Side-chain swaps in a nanobody against a Cupriavidus YciI family protein

Target, a YciI family protein from Cupriavidus: MLCIVFCCDREGSTELRKELQAVHRSYLSDWTDRICFSGPQQDQLGNAFVGSVFILNVVDYQQAVDFIQNEPYNAAGVFASVTIRRLSKGRFNPDLFDTVK

Starting nanobody, numbered sequentially along the chain: QVQLQESGGGLVQAGGSLRLSCAASGNISSFYALGWYRQAPGKEREFVAGIYGRSYADYADSVKGRFTISRDNAKNTVYLQMNSLKPEDTAVYYCAVSKRFVYRRADAYDYWGQGTQVTVSS

The two are predicted to dock like this:
Amino acid sequence: MLCIVFCCDREGSTELRKELQAVHRSYLSDWTDRICFSGPQQDQLGNAFVGSVFILNVVDYQQAVDFIQNEPYNAAGVFASVTIRRLSKGRFNPDLFDTVK
Amino acid sequence: QVQLQESGGGLVQAGGSLRLSCAASGNISSFYALGWYRQAPGKEREFVAGIYGRSYADYADSVKGRFTISRDNAKNTVYLQMNSLKPEDTAVYYCAVSKRFVYRRADAYDYWGQGTQVTVSS
Repeated sequence: MLCIVFCCDREGSTELRKELQAVHRSYLSDWTDRICFSGPQQDQLGNAFVGSVFILNVVDYQQAVDFIQNEPYNAAGVFASVTIRRLSKGRFNPDLFDTVK
Repeated sequence: QVQLQESGGGLVQAGGSLRLSCAASGNISSFYALGWYRQAPGKEREFVAGIYGRSYADYADSVKGRFTISRDNAKNTVYLQMNSLKPEDTAVYYCAVSKRFVYRRADAYDYWGQGTQVTVSS
């Protein structure tokens, strides 16, 4: 099943996010076989990170909950909000990812 | 319930080495965060080292490059290899475990050991 985990940063969390980046990447490597896509969210101009998004292929909704509960940014209070939604399959064009400037 | 017992402390000369062990009564593979903390007389308990998830090792700046945290899940044991010891490393050392990620917050760990004294003489 596909789930989106949509996370918005708490105001003033920039330094904590930078401090936790290495352990966050290590956490994601433990989930490599279940992450379809992830990326930091940016402001409109691309100047600052303001959140994170994860698209997971998980066995059930609870596994998406388990993922974010132990995720280092969330566990340390970087996120002000976390939203989980189940997705159905739609359009997917991975070749476009490589053309992002 | 999990019980933790530290061992391997003692008196050592500056520049020496010690290896601390923390034996668990339960299965440490069920814990996400495994950590070592220390407390010197008159000071707050401070973070020393942690293992999170499979293999991510985190160290306080004061010990980085000198200390190595590891674990042996088959023996239910967490280790702290301490090299190039300094008098400033003198403290009671505690191991701790948590089911959740705990970023250097002692008050968020689920279970604690009794502590082992490390004394580094000049």

All structures and outcomes here are computed predictions, and none has been tested at the bench.

1. For the mutant with tyrosine 32 changed to aspartate, the interface with the target was predicted to bind worse. In the starting design, which remained the running best, this CDR1 tyrosine lay against the target's Tyr27. The mutant could not be placed reliably on the target, but a short, charged side chain was probably a poor substitute for one ring packing on another.

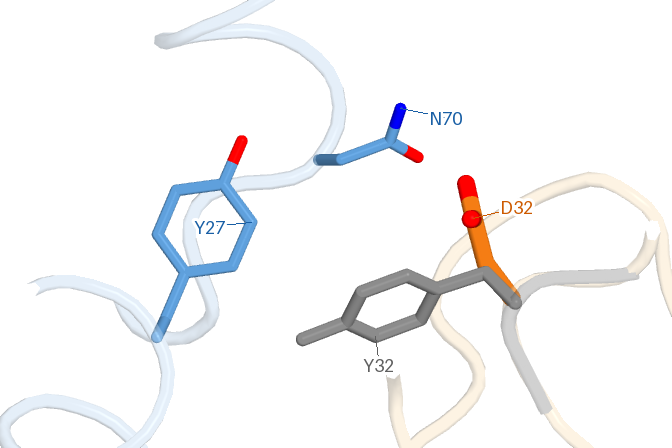
Tyrosine 32 to aspartate, laid onto the earlier design's pose near target Tyr27 and Asn70, with the old side chain gray, the new one orange and target residues blue. Only one of the repeated predictions is pictured each time, with dashes for its possible hydrogen bonds; the text counts only contacts that most of the models share.

2. What swapping arginine 54 to lysine and tyrosine 56 to isoleucine did, basically, was reduce predicted binding. Both sat in CDR2, where Arg54 had formed a salt bridge with the target's Asp30, and Tyr56 had covered the target's Ala22, Val23 and Ser26. Lysine kept the charge but lacked arginine's hydrogen-bonding range, while isoleucine gave up the flat ring. No trustworthy pose emerged, and either swap could have been responsible.

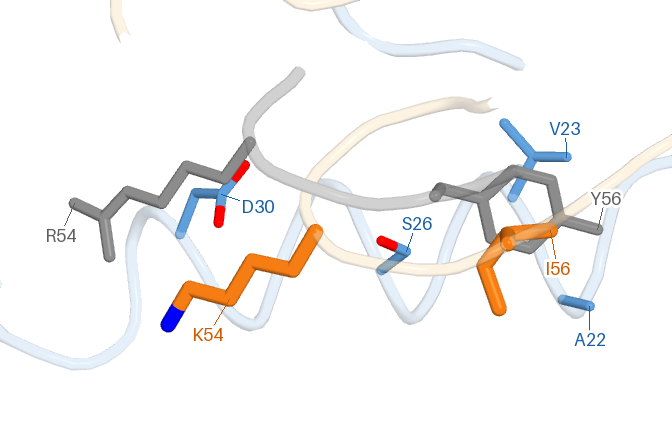
Tyrosine 56 to isoleucine and arginine 54 to lysine, with target Ala22, Val23, Ser26 and Asp30.

3. Following the swaps of tyrosine 52 to phenylalanine and tyrosine 103 to arginine, the binder was expected to hold the target less tightly. Tyr52, in CDR2, had rested on the target's Val23. Tyr103, in CDR3, had packed against the target's Glu19 and Leu20 and hydrogen-bonded to the glutamate. An arginine might in principle have paired with that acid, but the model found no convincing complex, and the two swaps could not be separated.

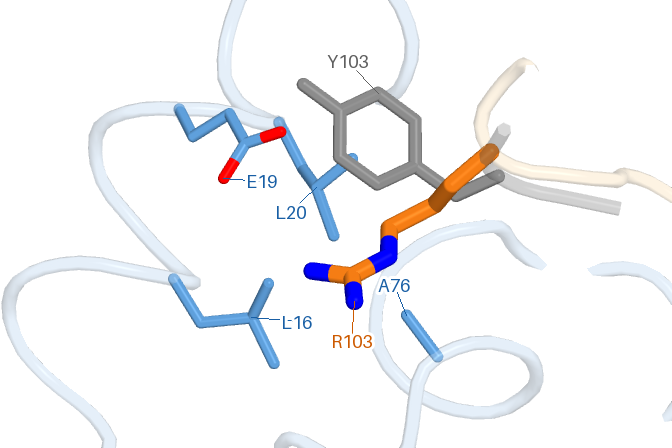
Tyrosine 103 to arginine, with target Leu16, Glu19, Leu20 and Ala76.

4. In terms of predicted binding, glycine 53 to aspartate together with phenylalanine 101 to tryptophan made the binder inferior to the running best. Gly53, in CDR2, had only grazed the target's Asp30, while Phe101, in CDR3, had sat on a hydrophobic patch formed by the target's Leu20, Val23, Pro72 and Ala75. The mutant's pose was uncertain. Placing one acid near another could have hurt, as could crowding the patch with a larger ring.

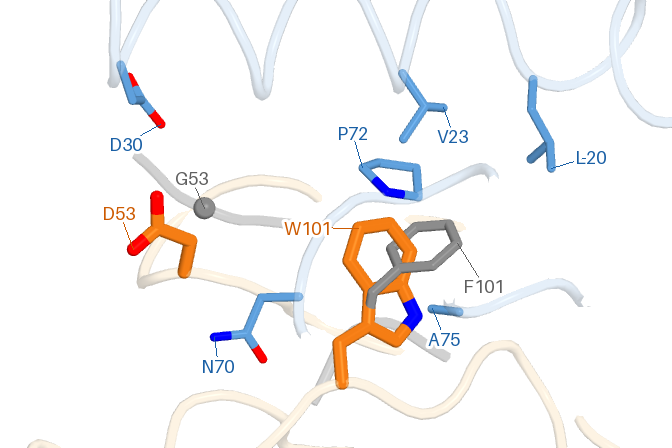
Phenylalanine 101 to tryptophan and glycine 53 to aspartate, with target Leu20, Val23, Asp30, Asn70, Pro72 and Ala75.

5. Carrying tyrosine 103 to lysine, the binder formed a modelled interaction weaker than that of the running best. This swap came alone, so the loss of a dependable pose could be assigned to it. A positive charge apparently did not make up for the ring that had lain across the target's Glu19 and Leu20, even with the glutamate available as a partner.

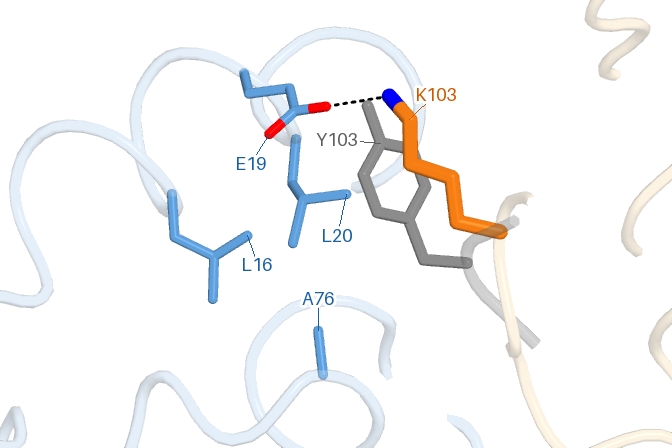
Tyrosine 103 to lysine, with target Leu16, Glu19, Leu20 and Ala76.

6. With tyrosine 103 to phenylalanine engineered into the binder, the target was predicted to find it an essentially unchanged partner. The ring still packed on the target's Glu19 and Leu20, though the hydrogen bond went with the hydroxyl, and the binder's Tyr32 picked up a contact with the target's Asn70. This suggested that the ring mattered more than the hydrogen bond. The running best kept its tyrosine.

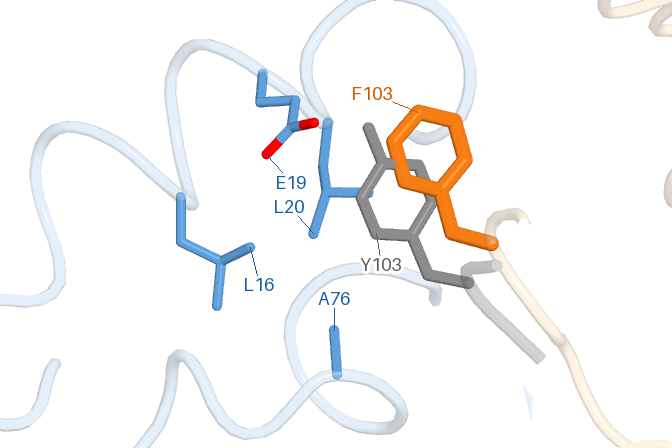
Tyrosine 103 to phenylalanine, with target Leu16, Glu19, Leu20 and Ala76.

7. For the mutant combining arginine 54 to lysine with arginine 100 to serine, computed binding was worse. Arg54 had supplied the salt bridge to the target's Asp30, whereas Arg100, in CDR3, had merely brushed the target's Asn70. The complex could not be modelled with confidence. Lysine at 54 had now appeared in two weaker mutants, which cast suspicion on it, but in neither had it been the only swap.

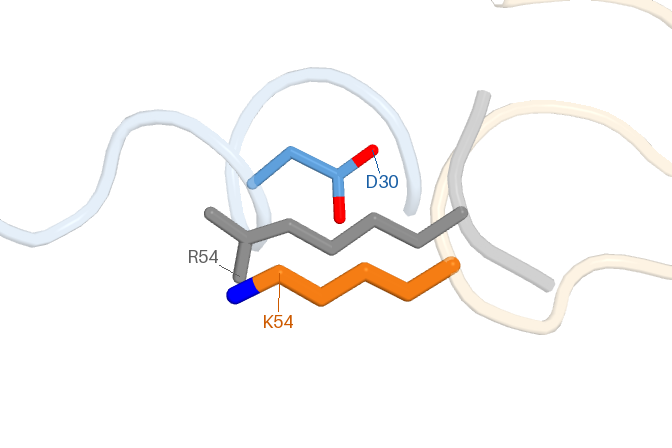
Arginine 54 to lysine, with target Asp30.

8. The net effect of tyrosine 52 to phenylalanine and tyrosine 103 to leucine was to lower predicted binding. The first swap kept a ring that could in principle still meet the target's Val23. The second replaced the ring on the target's Glu19 and Leu20 with a branched aliphatic group. That was the bigger chemical change, but with no settled pose the blame could not be divided.

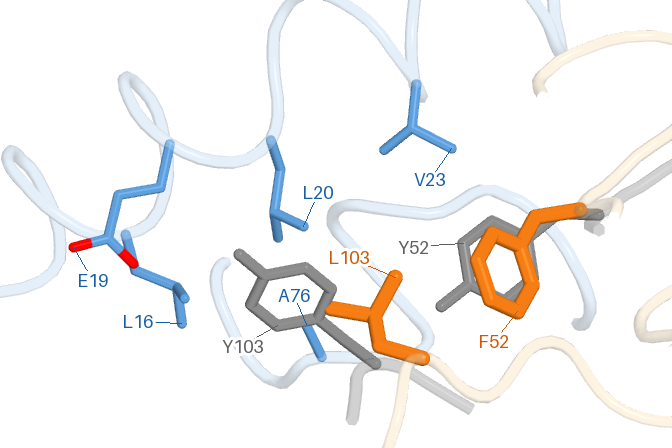
Tyrosine 103 to leucine and tyrosine 52 to phenylalanine, with target Leu16, Glu19, Leu20, Val23 and Ala76.

9. After tyrosine 32 to aspartate and phenylalanine 101 to glycine, the binder was predicted to grip the target less tightly. The pair removed both the ring on the target's Tyr27 and the ring on its Leu20, Val23, Pro72 and Ala75, and no credible binding mode remained. Since the aspartate had already been unfavorable alone, this said little about the glycine.

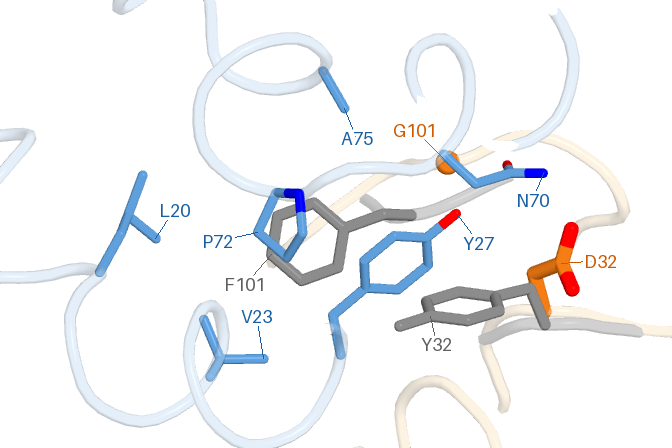
Phenylalanine 101 to glycine and tyrosine 32 to aspartate, laid onto the earlier design's pose, with target Leu20, Val23, Tyr27, Asn70, Pro72 and Ala75.

10. As far as modelled binding went, tyrosine 103 to leucine by itself left the binder inferior to the running best, again without a reliable pose. Hydrophobicity alone evidently did not satisfy the surface at the target's Glu19 and Leu20. With phenylalanine tolerated and both lysine and leucine unfavorable, the simplest inference was that position 103 needed a flat aromatic face.

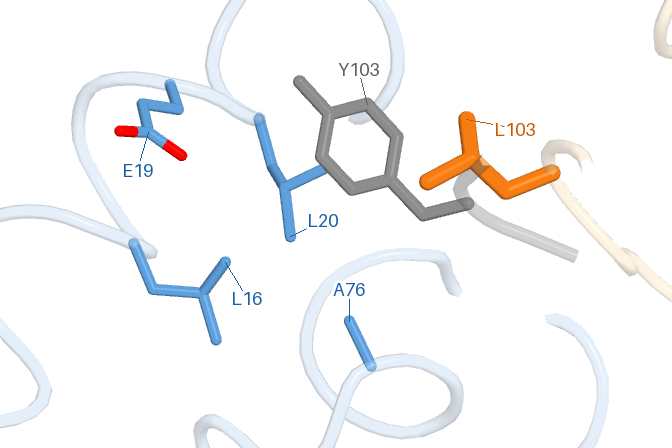
Tyrosine 103 to leucine, with target Leu16, Glu19, Leu20 and Ala76.

11. Carrying phenylalanine 101 to methionine, the binder formed a predicted interaction far stronger than that of the running best, and this mutant took its place. Met101 kept the contacts with the target's Pro72 and Ala75 but exchanged Leu20 and Val23 for Tyr27 and Asn70, and its backbone made a hydrogen bond to Asn70. Elsewhere, the binder's Tyr32 also reached Asn70, and its Tyr103 took up Val23. The slender, flexible side chain probably fitted where a rigid ring could not, letting the loops seat better. The gain came even though the salt bridge between the binder's Arg54 and the target's Asp30 was lost.

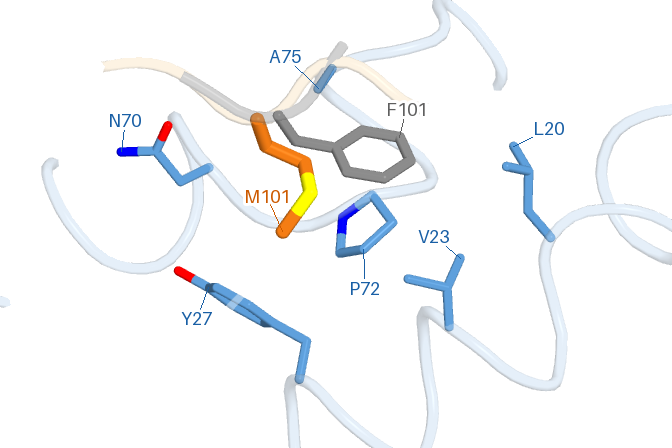
Phenylalanine 101 to methionine, with target Leu20, Val23, Tyr27, Asn70, Pro72 and Ala75.

12. Once tyrosine 56 to phenylalanine and lysine 99 to proline were built in, the target was expected to find the binder a tighter partner, and both swaps were carried forward in the new running best. Phe56 covered the target's Ala22, Val23 and Ser26 just as the tyrosine had, and Pro99, like the lysine, scarcely reached the target's Asn70. The contacts therefore did not explain the gain. Proline may have stiffened CDR3, or the less polar ring may have suited its patch, but neither swap was tested alone.

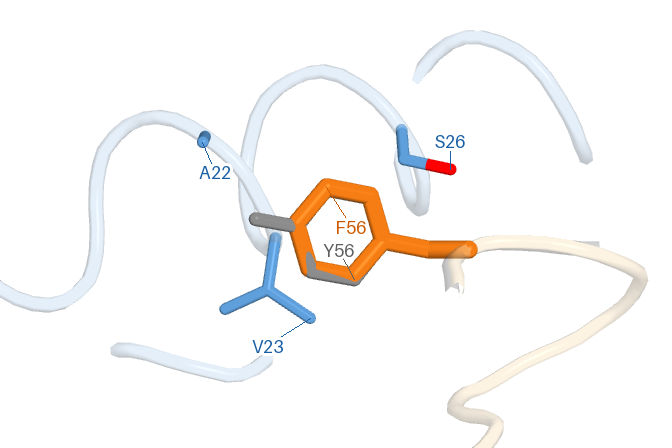
Tyrosine 56 to phenylalanine, with target Ala22, Val23 and Ser26.

13. For the phenylalanine 56 to alanine mutant, the interface was computed to bind far worse. The methyl group touched the target's Val23 but no longer Ala22 or Ser26, and the pose shifted. The binder's Tyr103 gained a contact with the target's Ala76, while its Arg54 lost the hydrogen bonds to the target's Asp30 that it made in the running best. The ring seemed both to cover the target helix and to hold the rest of CDR2 in position.

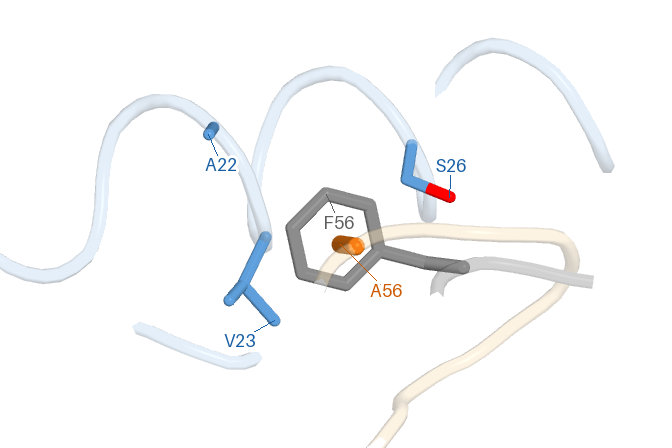
Phenylalanine 56 to alanine, with target Ala22, Val23 and Ser26.

14. What arginine 54 to leucine did was sharply reduce predicted binding. Leucine still packed on the target's Asp30 and kept the hydrogen bond made by the binder's backbone, but it could not replace the one from the arginine side chain to the Asp30 backbone. The swap also removed a positive charge from beside the target's Arg34, which might have been expected to help. Presumably the polar contact was worth more than that repulsion cost.

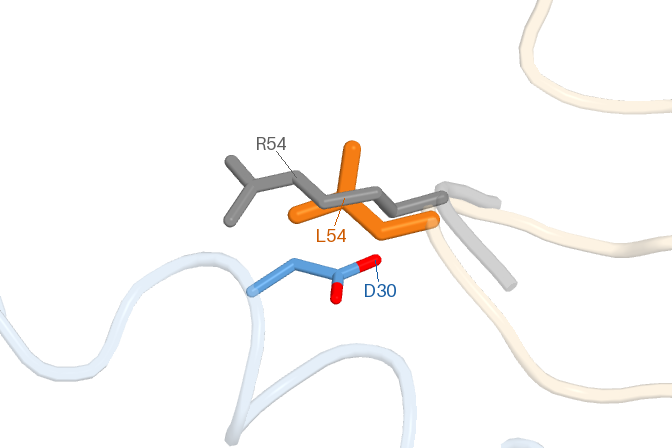
Arginine 54 to leucine, with target Asp30.

15. Following phenylalanine 56 to leucine and proline 99 to alanine, the binder was expected to bind much less tightly. These swaps took the ring off the target's Ala22, Val23 and Ser26 and removed proline's backbone restraint from CDR3, at a position that hardly met the target. No well-defined complex was obtained, so the share of each remained unclear.

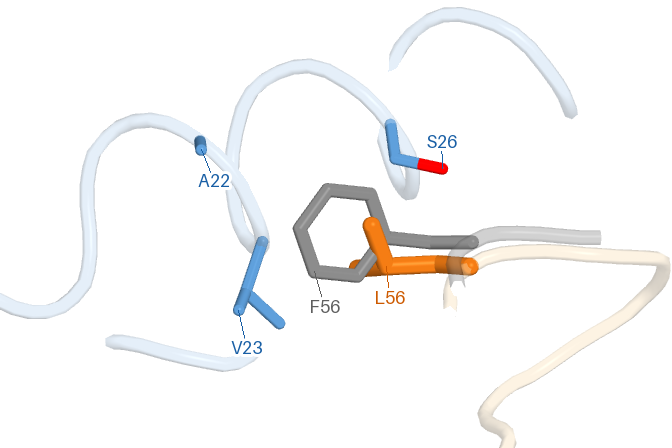
Phenylalanine 56 to leucine, with target Ala22, Val23 and Ser26.

16. In terms of predicted binding, phenylalanine 56 to leucine alone made the binder markedly inferior to the running best. The pose moved, leaving Leu56 on the target's Ser26 and Tyr27, away from Ala22 and Val23. The binder's Tyr32 left Tyr27 to pack on the target's Ala75 and hydrogen-bond to the Asn70 backbone, and its Met101 picked up Leu20. Its Arg54, however, again lost the hydrogen bonds to Asp30. Like alanine, leucine appeared unable to hold the arrangement that the ring had supported.

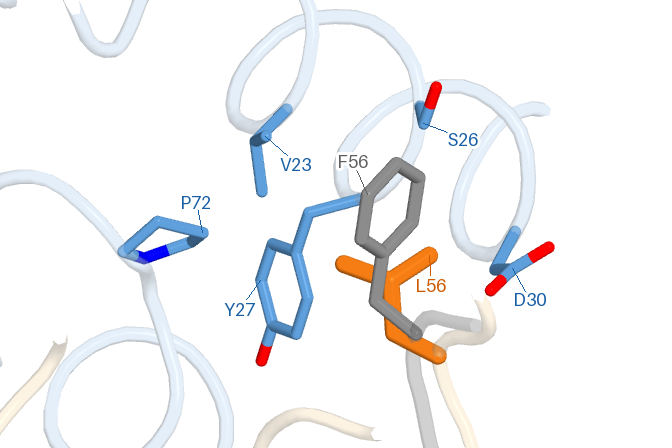
Phenylalanine 56 to leucine, with the old binder laid onto the new pose and target Val23, Ser26, Tyr27, Asp30 and Pro72 drawn.

17. With tyrosine 32 to leucine and phenylalanine 56 to tryptophan, the binder formed a modelled interaction much weaker than that of the running best. Leu32 made no lasting contact where the tyrosine had packed on the target's Tyr27 and Asn70. Trp56 kept the target's Val23 and Ser26 but missed Ala22, and the binder's Arg54 lost its hydrogen bond to the Asp30 backbone. Tryptophan may have been too bulky, although the lost packing at 32 could equally have explained the drop.

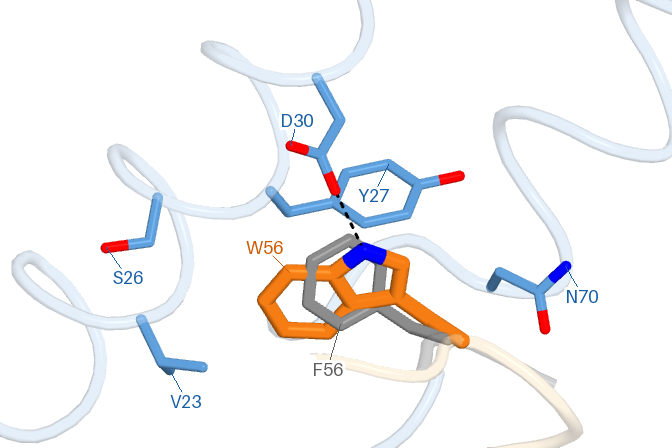
Phenylalanine 56 to tryptophan, with the old binder laid onto the new pose and target Val23, Ser26, Tyr27, Asp30 and Asn70 drawn.

18. With methionine 101 to phenylalanine engineered in, the target was predicted to find the binder a far looser partner. The ring returned to the target's Leu20 and Val23, keeping Pro72 and Ala75 but giving up Tyr27, Asn70 and the backbone hydrogen bond. The binder's Tyr32 also lost Asn70, and its Arg54 lost its hydrogen bonds to Asp30. This reversal showed that methionine still mattered alongside Phe56 and Pro99, probably by influencing how all the loops sat.

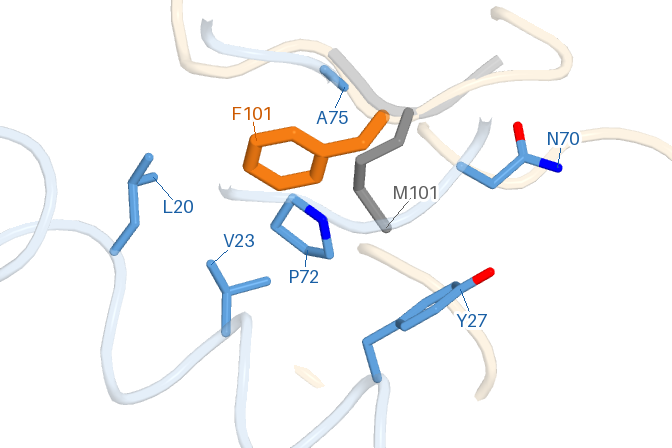
Methionine 101 to phenylalanine, with target Leu20, Val23, Tyr27, Asn70, Pro72 and Ala75.

19. For the tyrosine 32 to proline mutant, predicted binding was worse. Proline lost the target's Tyr27 and only skimmed Asn70, where the tyrosine had packed on both. Like aspartate and leucine at this position, it probably lacked the reach and flat surface needed to lie against Tyr27.

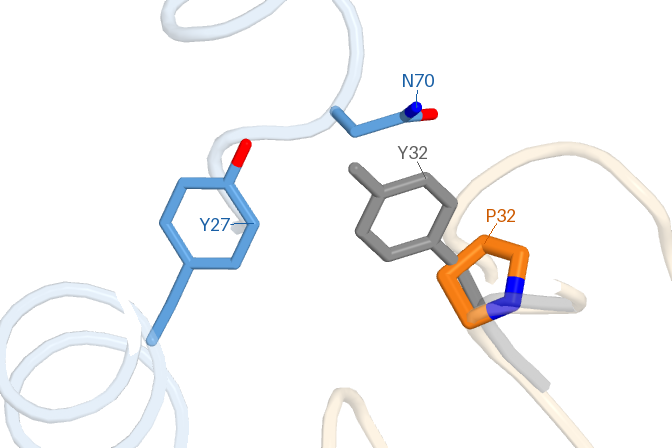
Tyrosine 32 to proline, with target Tyr27 and Asn70.

The best design overall was mutant 12, which carried tyrosine 56 to phenylalanine, lysine 99 to proline and phenylalanine 101 to methionine. It was predicted to bind far better than the starting nanobody, through a confidently modelled interface.

Final nanobody: QVQLQESGGGLVQAGGSLRLSCAASGNISSFYALGWYRQAPGKEREFVAGIYGRSFADYADSVKGRFTISRDNAKNTVYLQMNSLKPEDTAVYYCAVSPRMVYRRADAYDYWGQGTQVTVSS

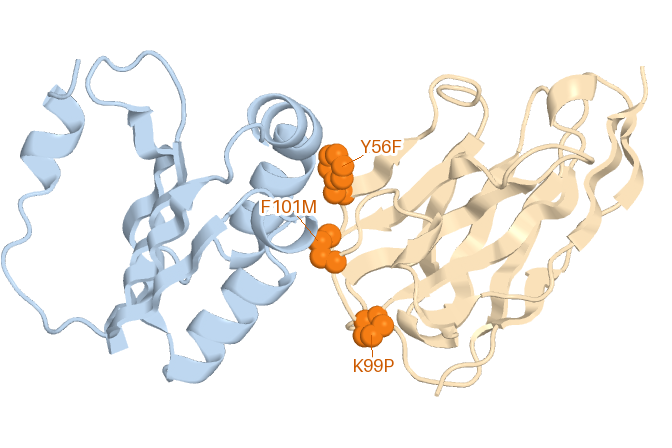
The whole final complex, with the target pale blue, the binder pale orange and the side chains that differ from the start shown as orange spheres.

Taken together, the predictions favored a binder that covered the target's helical surface with aromatic rings around one flexible hydrophobic side chain. The clearest gain came from methionine at binder position 101, against the target's Tyr27, Asn70, Pro72 and Ala75. Around it, the models preferred tyrosine at 32 for Tyr27 and Asn70, a phenyl-sized ring at 56 for Ala22, Val23 and Ser26, and an aromatic at 103 for Leu20 and Val23. Arginine was favored at 54, apparently for hydrogen bonding to the Asp30 backbone, since its salt bridge proved dispensable. Tyr52 stayed on Val23 but was never varied alone, and the separate contribution of Pro99 was likewise unknown.

The predictions argued against replacing the rings at 32, 56 and 103 with smaller or aliphatic side chains, against aspartate at 32 or a positive charge at 103, against leucine at 54, and against restoring phenylalanine at 101.